Researcher: The target is an HPt domain-containing protein from Paracoccaceae: MVHGLDANSAAQLNAGLARIRERFISSLSDRIDSFYELLSDLQDDTRWAESCAELRANAHKLHGICGSVGFAAIGENAARLEQKIDSLGPDLHRNNIDDVRSLLNCLLDEMEQNLDAA

The starting binder is a nanobody: QVQLVESGGGVVQPGRSLRLSCAASGFTLGSYSVGWYRQAPGKQRELVARIDARDGSINYADSVKGRFTISRDNSKNTMYLQMNSLKPEDTAVYYCAAQRGGASFERISHWGQGTQVTVSS

Structure prediction before any mutation:
């Protein structure tokens, strides 16, 4: 072992990462439920703009978490969703959110695949 | 704790109606694509009707189009199948099912236990 991390410290680090990953996976079902509620709100004439704001916030948090625990595909889809909402910015309209919905569907696909694999 | 429970099956004469219910507990039905499947003796289980979780689109088997109507009441965490103009060919065990994600049969997350529908004179 040429590193400064001995076998005991490596085991403790691996156990800590496993617990973080386990907590993330256990949270996926609730996160998926929330994204489905926001997907429904995105189709509502009075709640679509608030849904976009909530989607942006939730995608931002999810991207940050996934960087820590190694769920890269979920993180990438969350980042794309956040970036699309940001790019629409002041041009956000009820009739130009199809790309937001499409990217949300991609994110949901990825989250659901990881939930099934667990 | 996760359950789908069907009710409303029975024996009816041809031409009559039945309404099946499927109550979900332990999970939120609105986050799933939900549907009814049926299996007649000696046959494979087949899709009857489905509501897609993401766009709400409804798909019916050709054999039931115009006679059956699927619906969902998220406030009661329940879905329904209204079956009108019943035929002997509709005789089967009817199952409700919930699937997270796409429409693939292989990805059914939850099945009910089934309710018998028998159409005979």
């Amino acid at each position: 072992m040429v590193h400064g991390l001995d076998a005991n410290s490596a085991a403790q680090l691996n156990a800590g990462l496993a617990r973080i990953r386990e907590r993330f996976i256990s949270s996926l079902s609730d996160r998926i439920d929330s994204f489905y509620e926001l997907l429904s709100d995105l189709q509502d004439d009075t709640r679509w703009a608030e849904s976009c704001a909530e989607l942006r916030a939730n995608a931002h948090k999810l991207h940050g978490i996934c960087g820590s625990v190694g769920f890269a595909a979920i993180g990438e889809n969350a980042a794309r969703l956040e970036q699309k909402i940001d790019s629409l910015g002041p041009d956000l309209h009820r009739n130009n959110i199809d790309d937001v919905r499409s990217l949300l569907n991609c994110l949901l696909d990825e989250m659901e695949q990881n939930l099934d694999a667990a | 704790q996760v359950q789908l429970v069907e009710s409303g099956g029975g024996v009816v004469q041809p031409g009559r109606s039945l309404r099946l219910s499927c109550a979900a507990s332990g999970f939120t039905l609105g986050s799933y694509s939900v549907g009814w499947y049926r299996q007649a003796p000696g046959k494979q289980r087949e899709l009857v009707a489905r509501i897609d979780a993401r766009d709400g689109s409804i798909n019916y088997a050709d054999s039931v189009k115009g006679r059956f109507t699927i619906s969902r009441d998220n406030s009661k965490n329940t879905m329904y199948l209204q079956m009108n103009s019943l035929k002997p060919e509709d005789t089967a065990v009817y199952y409700c099912a919930a699937q997270r994600g796409g429409a693939s049969f292989e990805r059914i997350s939850h099945w009910g236990q089934g309710t018998q529908v028998t159409v005979s004179s």

What does the site look like?

Modeller: It is a helical surface where the target's acidic Asp33, Glu37, Asp109, Glu112 and Asp116 accompany Ile32, Tyr36, Leu108 and Leu115. Numbering runs sequentially along each chain, not by an antibody scheme. The binder starts out touching it through Ser31 in CDR1, Ala53 and Arg54 in CDR2, and Arg100, Gly101 and Arg107 in CDR3. Every structure and effect here comes from a computed prediction, not a measurement.

Researcher: With that design as the baseline, what consequence does S31D/G101D have?

Modeller: Predicted binding becomes far weaker. In the baseline, binder Ser31 hydrogen-bonds to target Asp33, and the Gly101 backbone to target Glu112. The variant has no reliable placement. Repulsion between acids is plausible, but the mutations' effects cannot be separated.

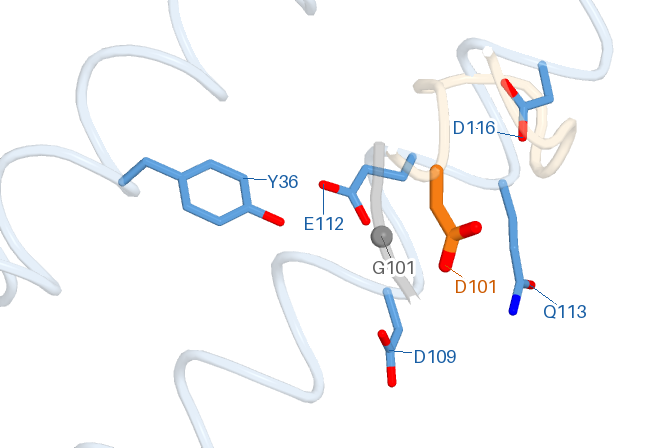
G101D overlaid on the baseline pose, old side chain gray and new orange, with target Tyr36, Asp109 and Glu112 in blue. These views use one predicted model apiece and draw its polar contacts as dashes; a bond that most other predictions lack is treated as absent in the text.

Researcher: What happens with R100L?

Modeller: Modelled binding decreases sharply, leaving no dependable pose. Binder Arg100 forms a salt bridge with target Asp33, hydrogen-bonds to Ser29 and rests against Ile32 and Glu112. Leucine can supply neither polar interaction, which probably explains the loss.

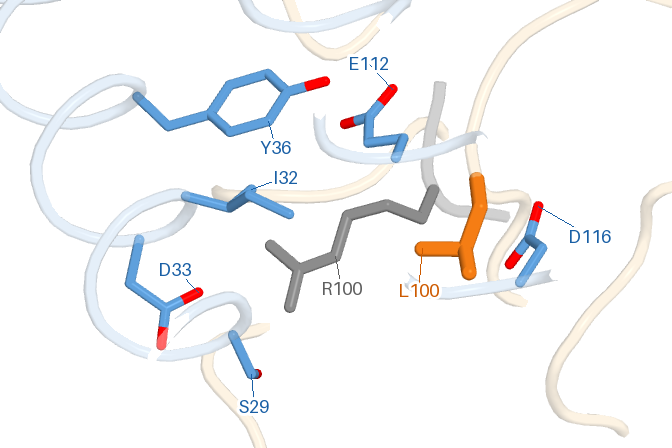
R100L overlaid on the baseline pose, near target Ser29, Ile32 and Asp33.

Researcher: What would you expect from S31F?

Modeller: Expect much weaker binding. The binder's small serine sits against target Tyr36 while bonding to Asp33. Phenylalanine lacks the hydroxyl and may be too bulky, though no trustworthy pose confirms this.

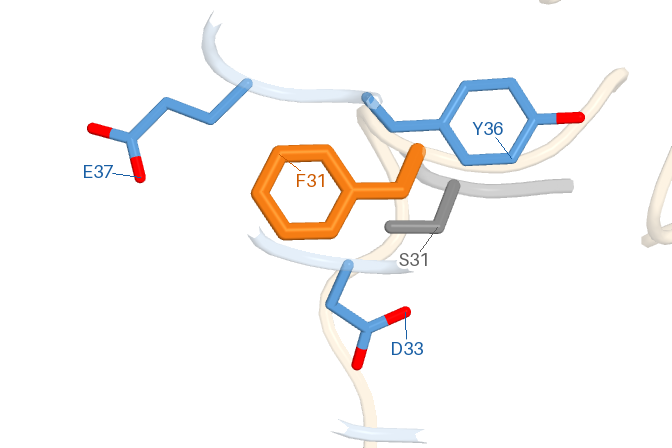
S31F beside target Asp33, Tyr36 and Glu37.

Researcher: What does A53V/R100L do?

Modeller: Predicted binding becomes far weaker, with the pose unresolved. Binder Ala53 lies against target Tyr36, but R100L is already this damaging alone, so the step says little about valine.

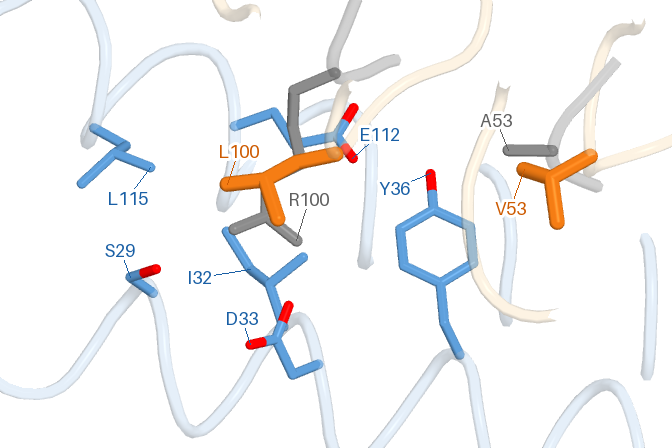
A53V/R100L with target Ile32, Asp33, Tyr36 and Glu112.

Researcher: And if R100Y/R107K goes in?

Modeller: Computed binding decreases greatly. These binder arginines pair with target Asp33 and Asp116, respectively. Tyrosine removes a charge while lysine keeps one, making Arg100 the likelier source of the loss, but the variant cannot be placed reliably.

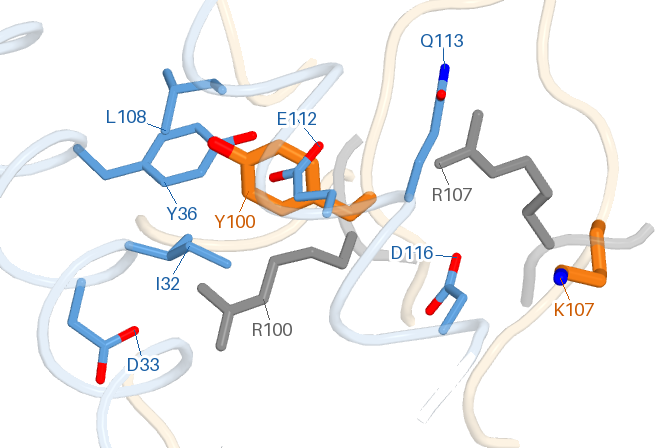
R100Y/R107K overlaid on the baseline pose, near target Asp33, Tyr36 and Asp116.

Researcher: What should I expect from R107Y?

Modeller: Expect stronger binding, and this becomes the baseline. Binder position 107 trades its salt bridge with target Asp116 for packing against Leu115, suggesting that a ring suits this hydrophobic patch. The binder's Gly101 and Gly102 backbones gain hydrogen bonds to target Tyr36 and Glu112, respectively, although its Arg54 and Arg100 lose some packing.

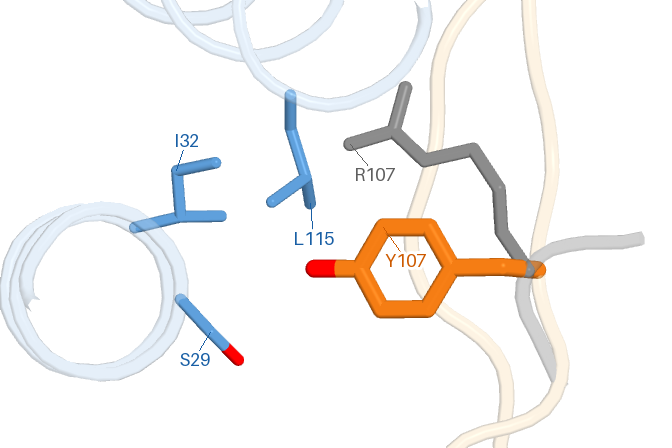
R107Y with the old binder overlaid on the new pose, near target Ser29, Ile32 and Leu115.

Researcher: What consequence does G101N have?

Modeller: Predicted binding becomes much weaker, and no convincing pose emerges. Binder Gly101 bonds through its backbone to target Tyr36 and Glu112. A side chain may crowd that close approach or disfavor the loop's shape.

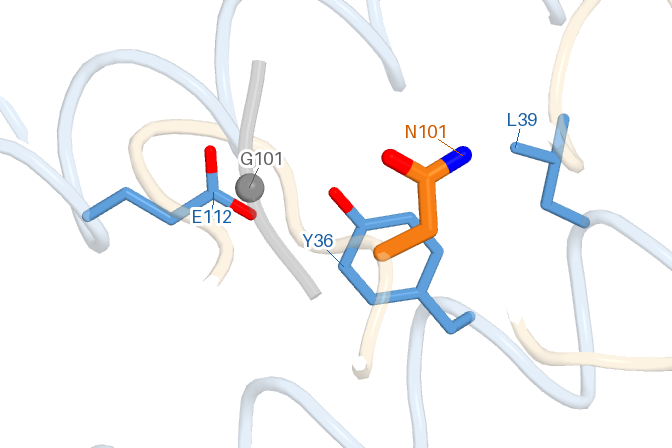
G101N overlaid on the baseline pose, near target Tyr36, Leu39 and Glu112.

Researcher: What happens with S31T/F105R?

Modeller: Modelled binding decreases steeply. In the baseline, binder Ser31 touches target Glu37, and binder Phe105 lies against target Asp116. The variant has no settled pose, and those contacts do not explain so large a drop.

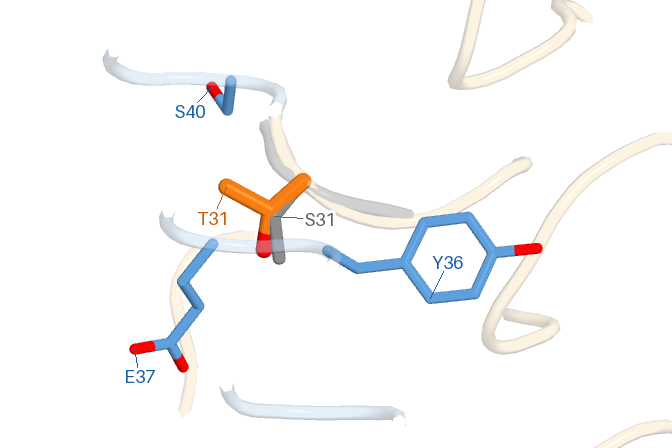
S31T overlaid on the baseline pose, near target Tyr36, Glu37 and Ser40.

Researcher: What would you expect of G56L/F105L?

Modeller: Expect stronger binding, so both mutations join the baseline. Binder Leu56 grazes target Ser40 and Gln43, where glycine made no lasting contact, while binder position 105 leaves target Asp116. The pose shifts: binder Thr28 and Ser31 gain hydrogen bonds to target Asp33, and binder Arg100 loses its salt bridge there. Neither mutation can be credited alone.

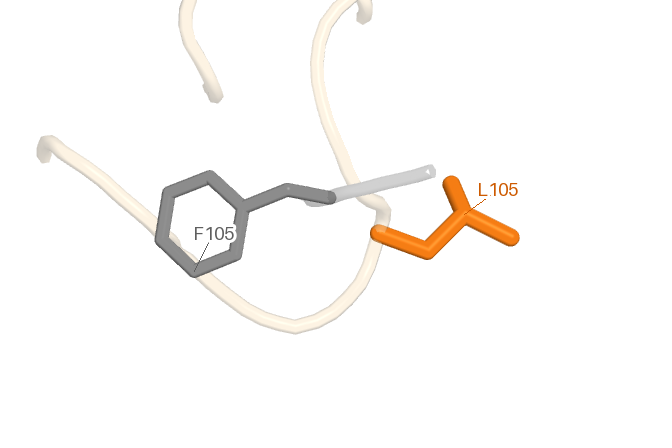
F105L with the old binder overlaid on the new pose and no target residue close enough to draw.

Researcher: How does A53W/L56T affect binding?

Modeller: It becomes far weaker in the prediction, with no credible pose. Tryptophan may not fit where binder Ala53 meets target Tyr36. Binder Leu56 only brushes the target, but its replacement could also contribute.

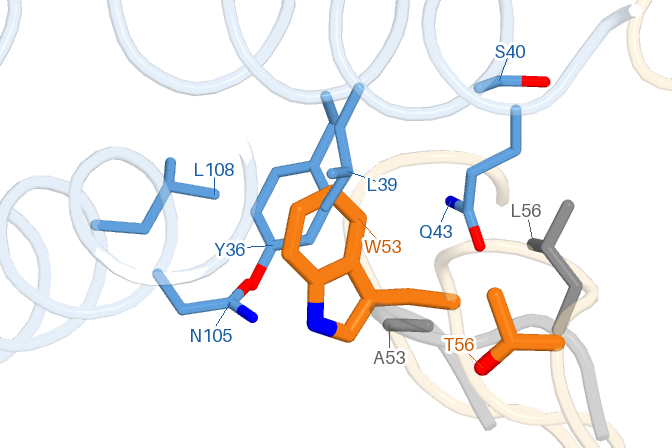
A53W/L56T overlaid on the baseline pose, near target Tyr36, Ser40 and Gln43.

Researcher: Suppose A53V/I108K is introduced. What happens?

Modeller: Predicted binding increases, and both are carried forward. Binder Val53 keeps alanine's contact with target Tyr36 and adds a backbone hydrogen bond to Gln43. Binder Lys108 forms a salt bridge with target Asp33, where isoleucine had no stable partner. The pose moves, and CDR1 exchanges its bonds to target Asp33 for bonds to Glu37 and Ser40. Either mutation, or both, could be responsible.

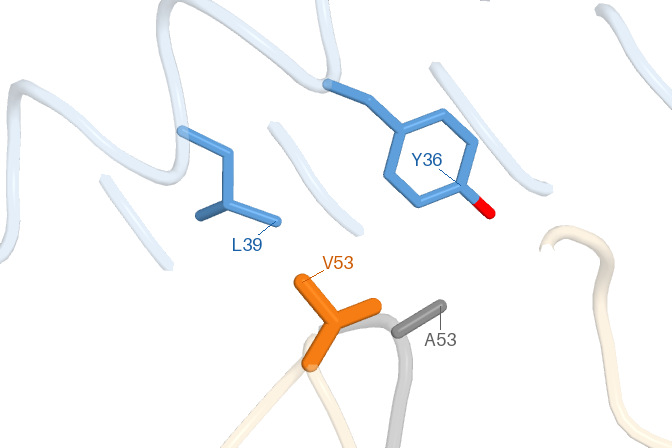
A53V beside target Tyr36 and Leu39.

Researcher: What would you expect if Y107W were applied?

Modeller: Expect roughly unchanged binding, so tyrosine stays. Both rings contact target Ile32 and Leu115. Tryptophan also reaches target Ser29 and Glu112, hydrogen-bonding to Glu112 instead of Asp33, but binder Arg100 and Gly102 lose contacts. The gains and losses seem to cancel.

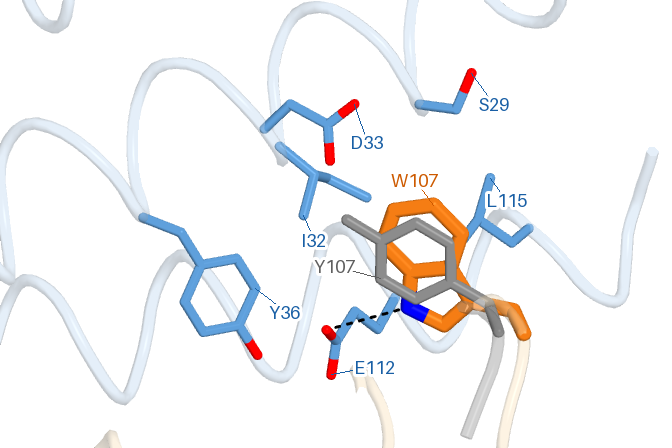
Y107W among target Ile32, Asp33, Glu112 and Leu115.

Researcher: What consequence does R54T/G101M have?

Modeller: Computed binding becomes far weaker, and the placement is uncertain. Binder Arg54 bridges to target Asp109 and Glu112, hydrogen-bonds to Tyr36 and lies along Asn105 and Leu108. Threonine lacks that reach and charge. However, binder Gly101 is already known to be sensitive, so the cost of losing Arg54 is not isolated.

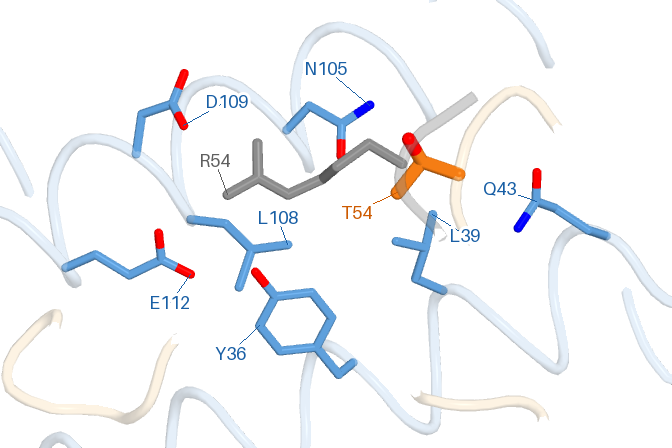
R54T overlaid on the baseline pose, near target Tyr36, Asp109 and Glu112.

Researcher: What happens with S31T/L105R?

Modeller: Predicted binding stays about level, and the baseline stands. Binder Arg105 turns leucine's contact with target Asp116 into a salt bridge. Meanwhile, target Glu37 loses its hydrogen bond to binder position 31 and its bridge to binder Arg100, perhaps offsetting that. The same two residues fare far worse on an earlier baseline, so context matters.

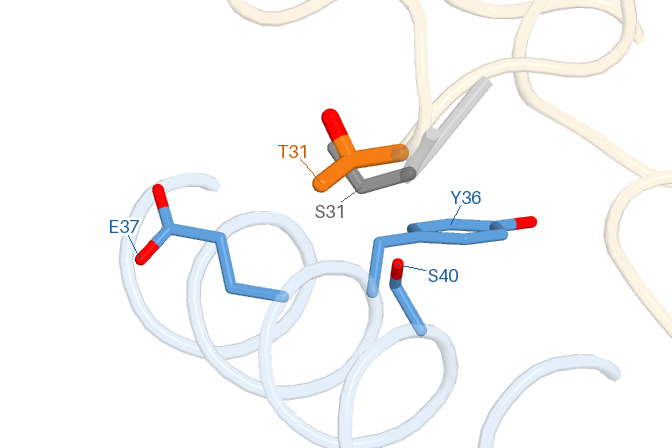
S31T beside target Tyr36, Glu37 and Ser40.

Researcher: What should I expect from S31D/K108R?

Modeller: Expect weaker binding. Binder Asp31 gains a hydrogen bond to target Ser40 but puts negative charge beside Glu37, serine's former partner, which also loses its bridge to binder Arg100. Binder Arg108 pairs with target Asp30 and Asp33, so repulsion at position 31 is the likelier cause.

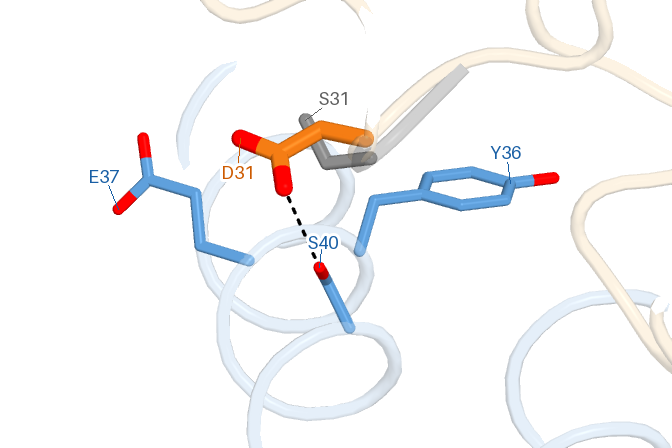
S31D beside target Tyr36, Glu37 and Ser40.

Researcher: What effect does S31T/G102S have?

Modeller: Essentially none is predicted, and neither mutation is kept. Binder Thr31 still touches target Tyr36 and Glu37, without serine's hydrogen bond. Binder Ser102 loses glycine's backbone bond to target Glu112, but binder Tyr107 picks up a bond to that acid, possibly compensating.

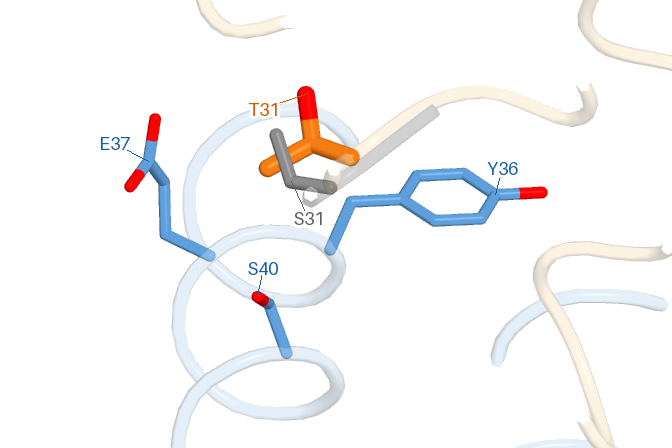
S31T with target Tyr36, Glu37 and Ser40.

Researcher: What happens if R100L goes into this baseline?

Modeller: Modelled binding decreases. Leucine keeps arginine's packing against target Tyr36 but loses its salt bridges to Asp33 and Glu37. The penalty is smaller than in the starting design, perhaps because other contacts, such as binder Lys108 with target Asp33, now hold the pose.

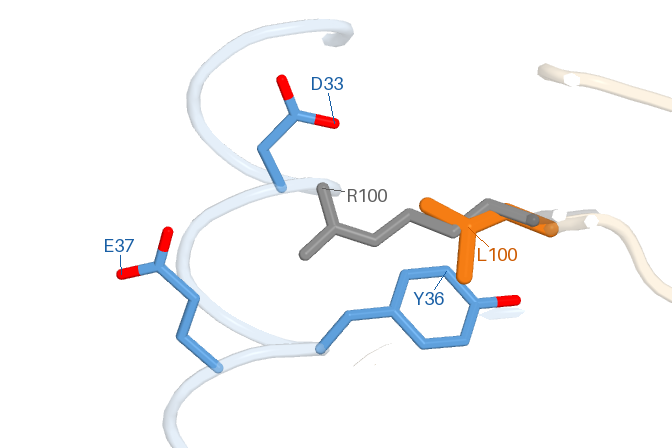
R100L beside target Asp33, Tyr36 and Glu37.

Researcher: Which design ranks highest overall?

Modeller: The one carrying A53V/G56L/F105L/R107Y/I108K, with a confidently modelled interface and far stronger predicted binding than the start: QVQLVESGGGVVQPGRSLRLSCAASGFTLGSYSVGWYRQAPGKQRELVARIDVRDLSINYADSVKGRFTISRDNSKNTMYLQMNSLKPEDTAVYYCAAQRGGASLEYKSHWGQGTQVTVSS

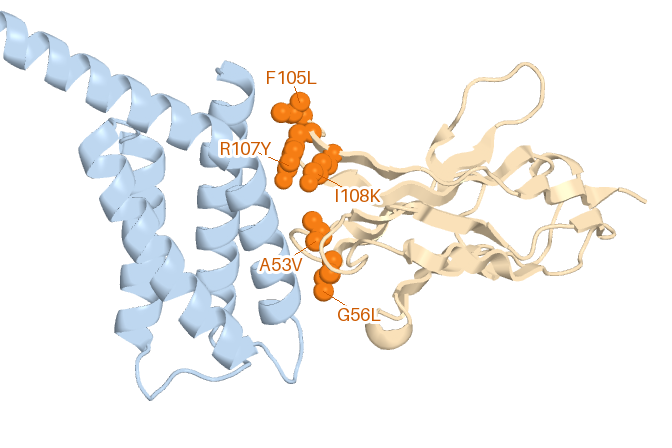
The final complex, target pale blue and binder pale orange, with side chains that differ from the start as orange spheres.

Researcher: What does this target want from a binder?

Modeller: The predictions favor positive side chains placed against its acids: binder Arg100 at target Asp33 and Glu37, binder Arg54 at target Asp109 and Glu112, and binder Lys108 at target Asp33. Of these, only Arg100 is tested alone. Charge is not preferred everywhere, since binder position 107 does better with tyrosine or tryptophan against target Ile32 and Leu115.

Around target Tyr36, they favor compact binder residues: serine at 31, alanine or valine at 53, and glycine at 101. The binder's leucines at 56 and 105 help as a pair. The predictions argue against removing Arg100, adding a side chain at 101 or putting a large ring at 31, and, less directly, against an acid at 31 or tryptophan at 53.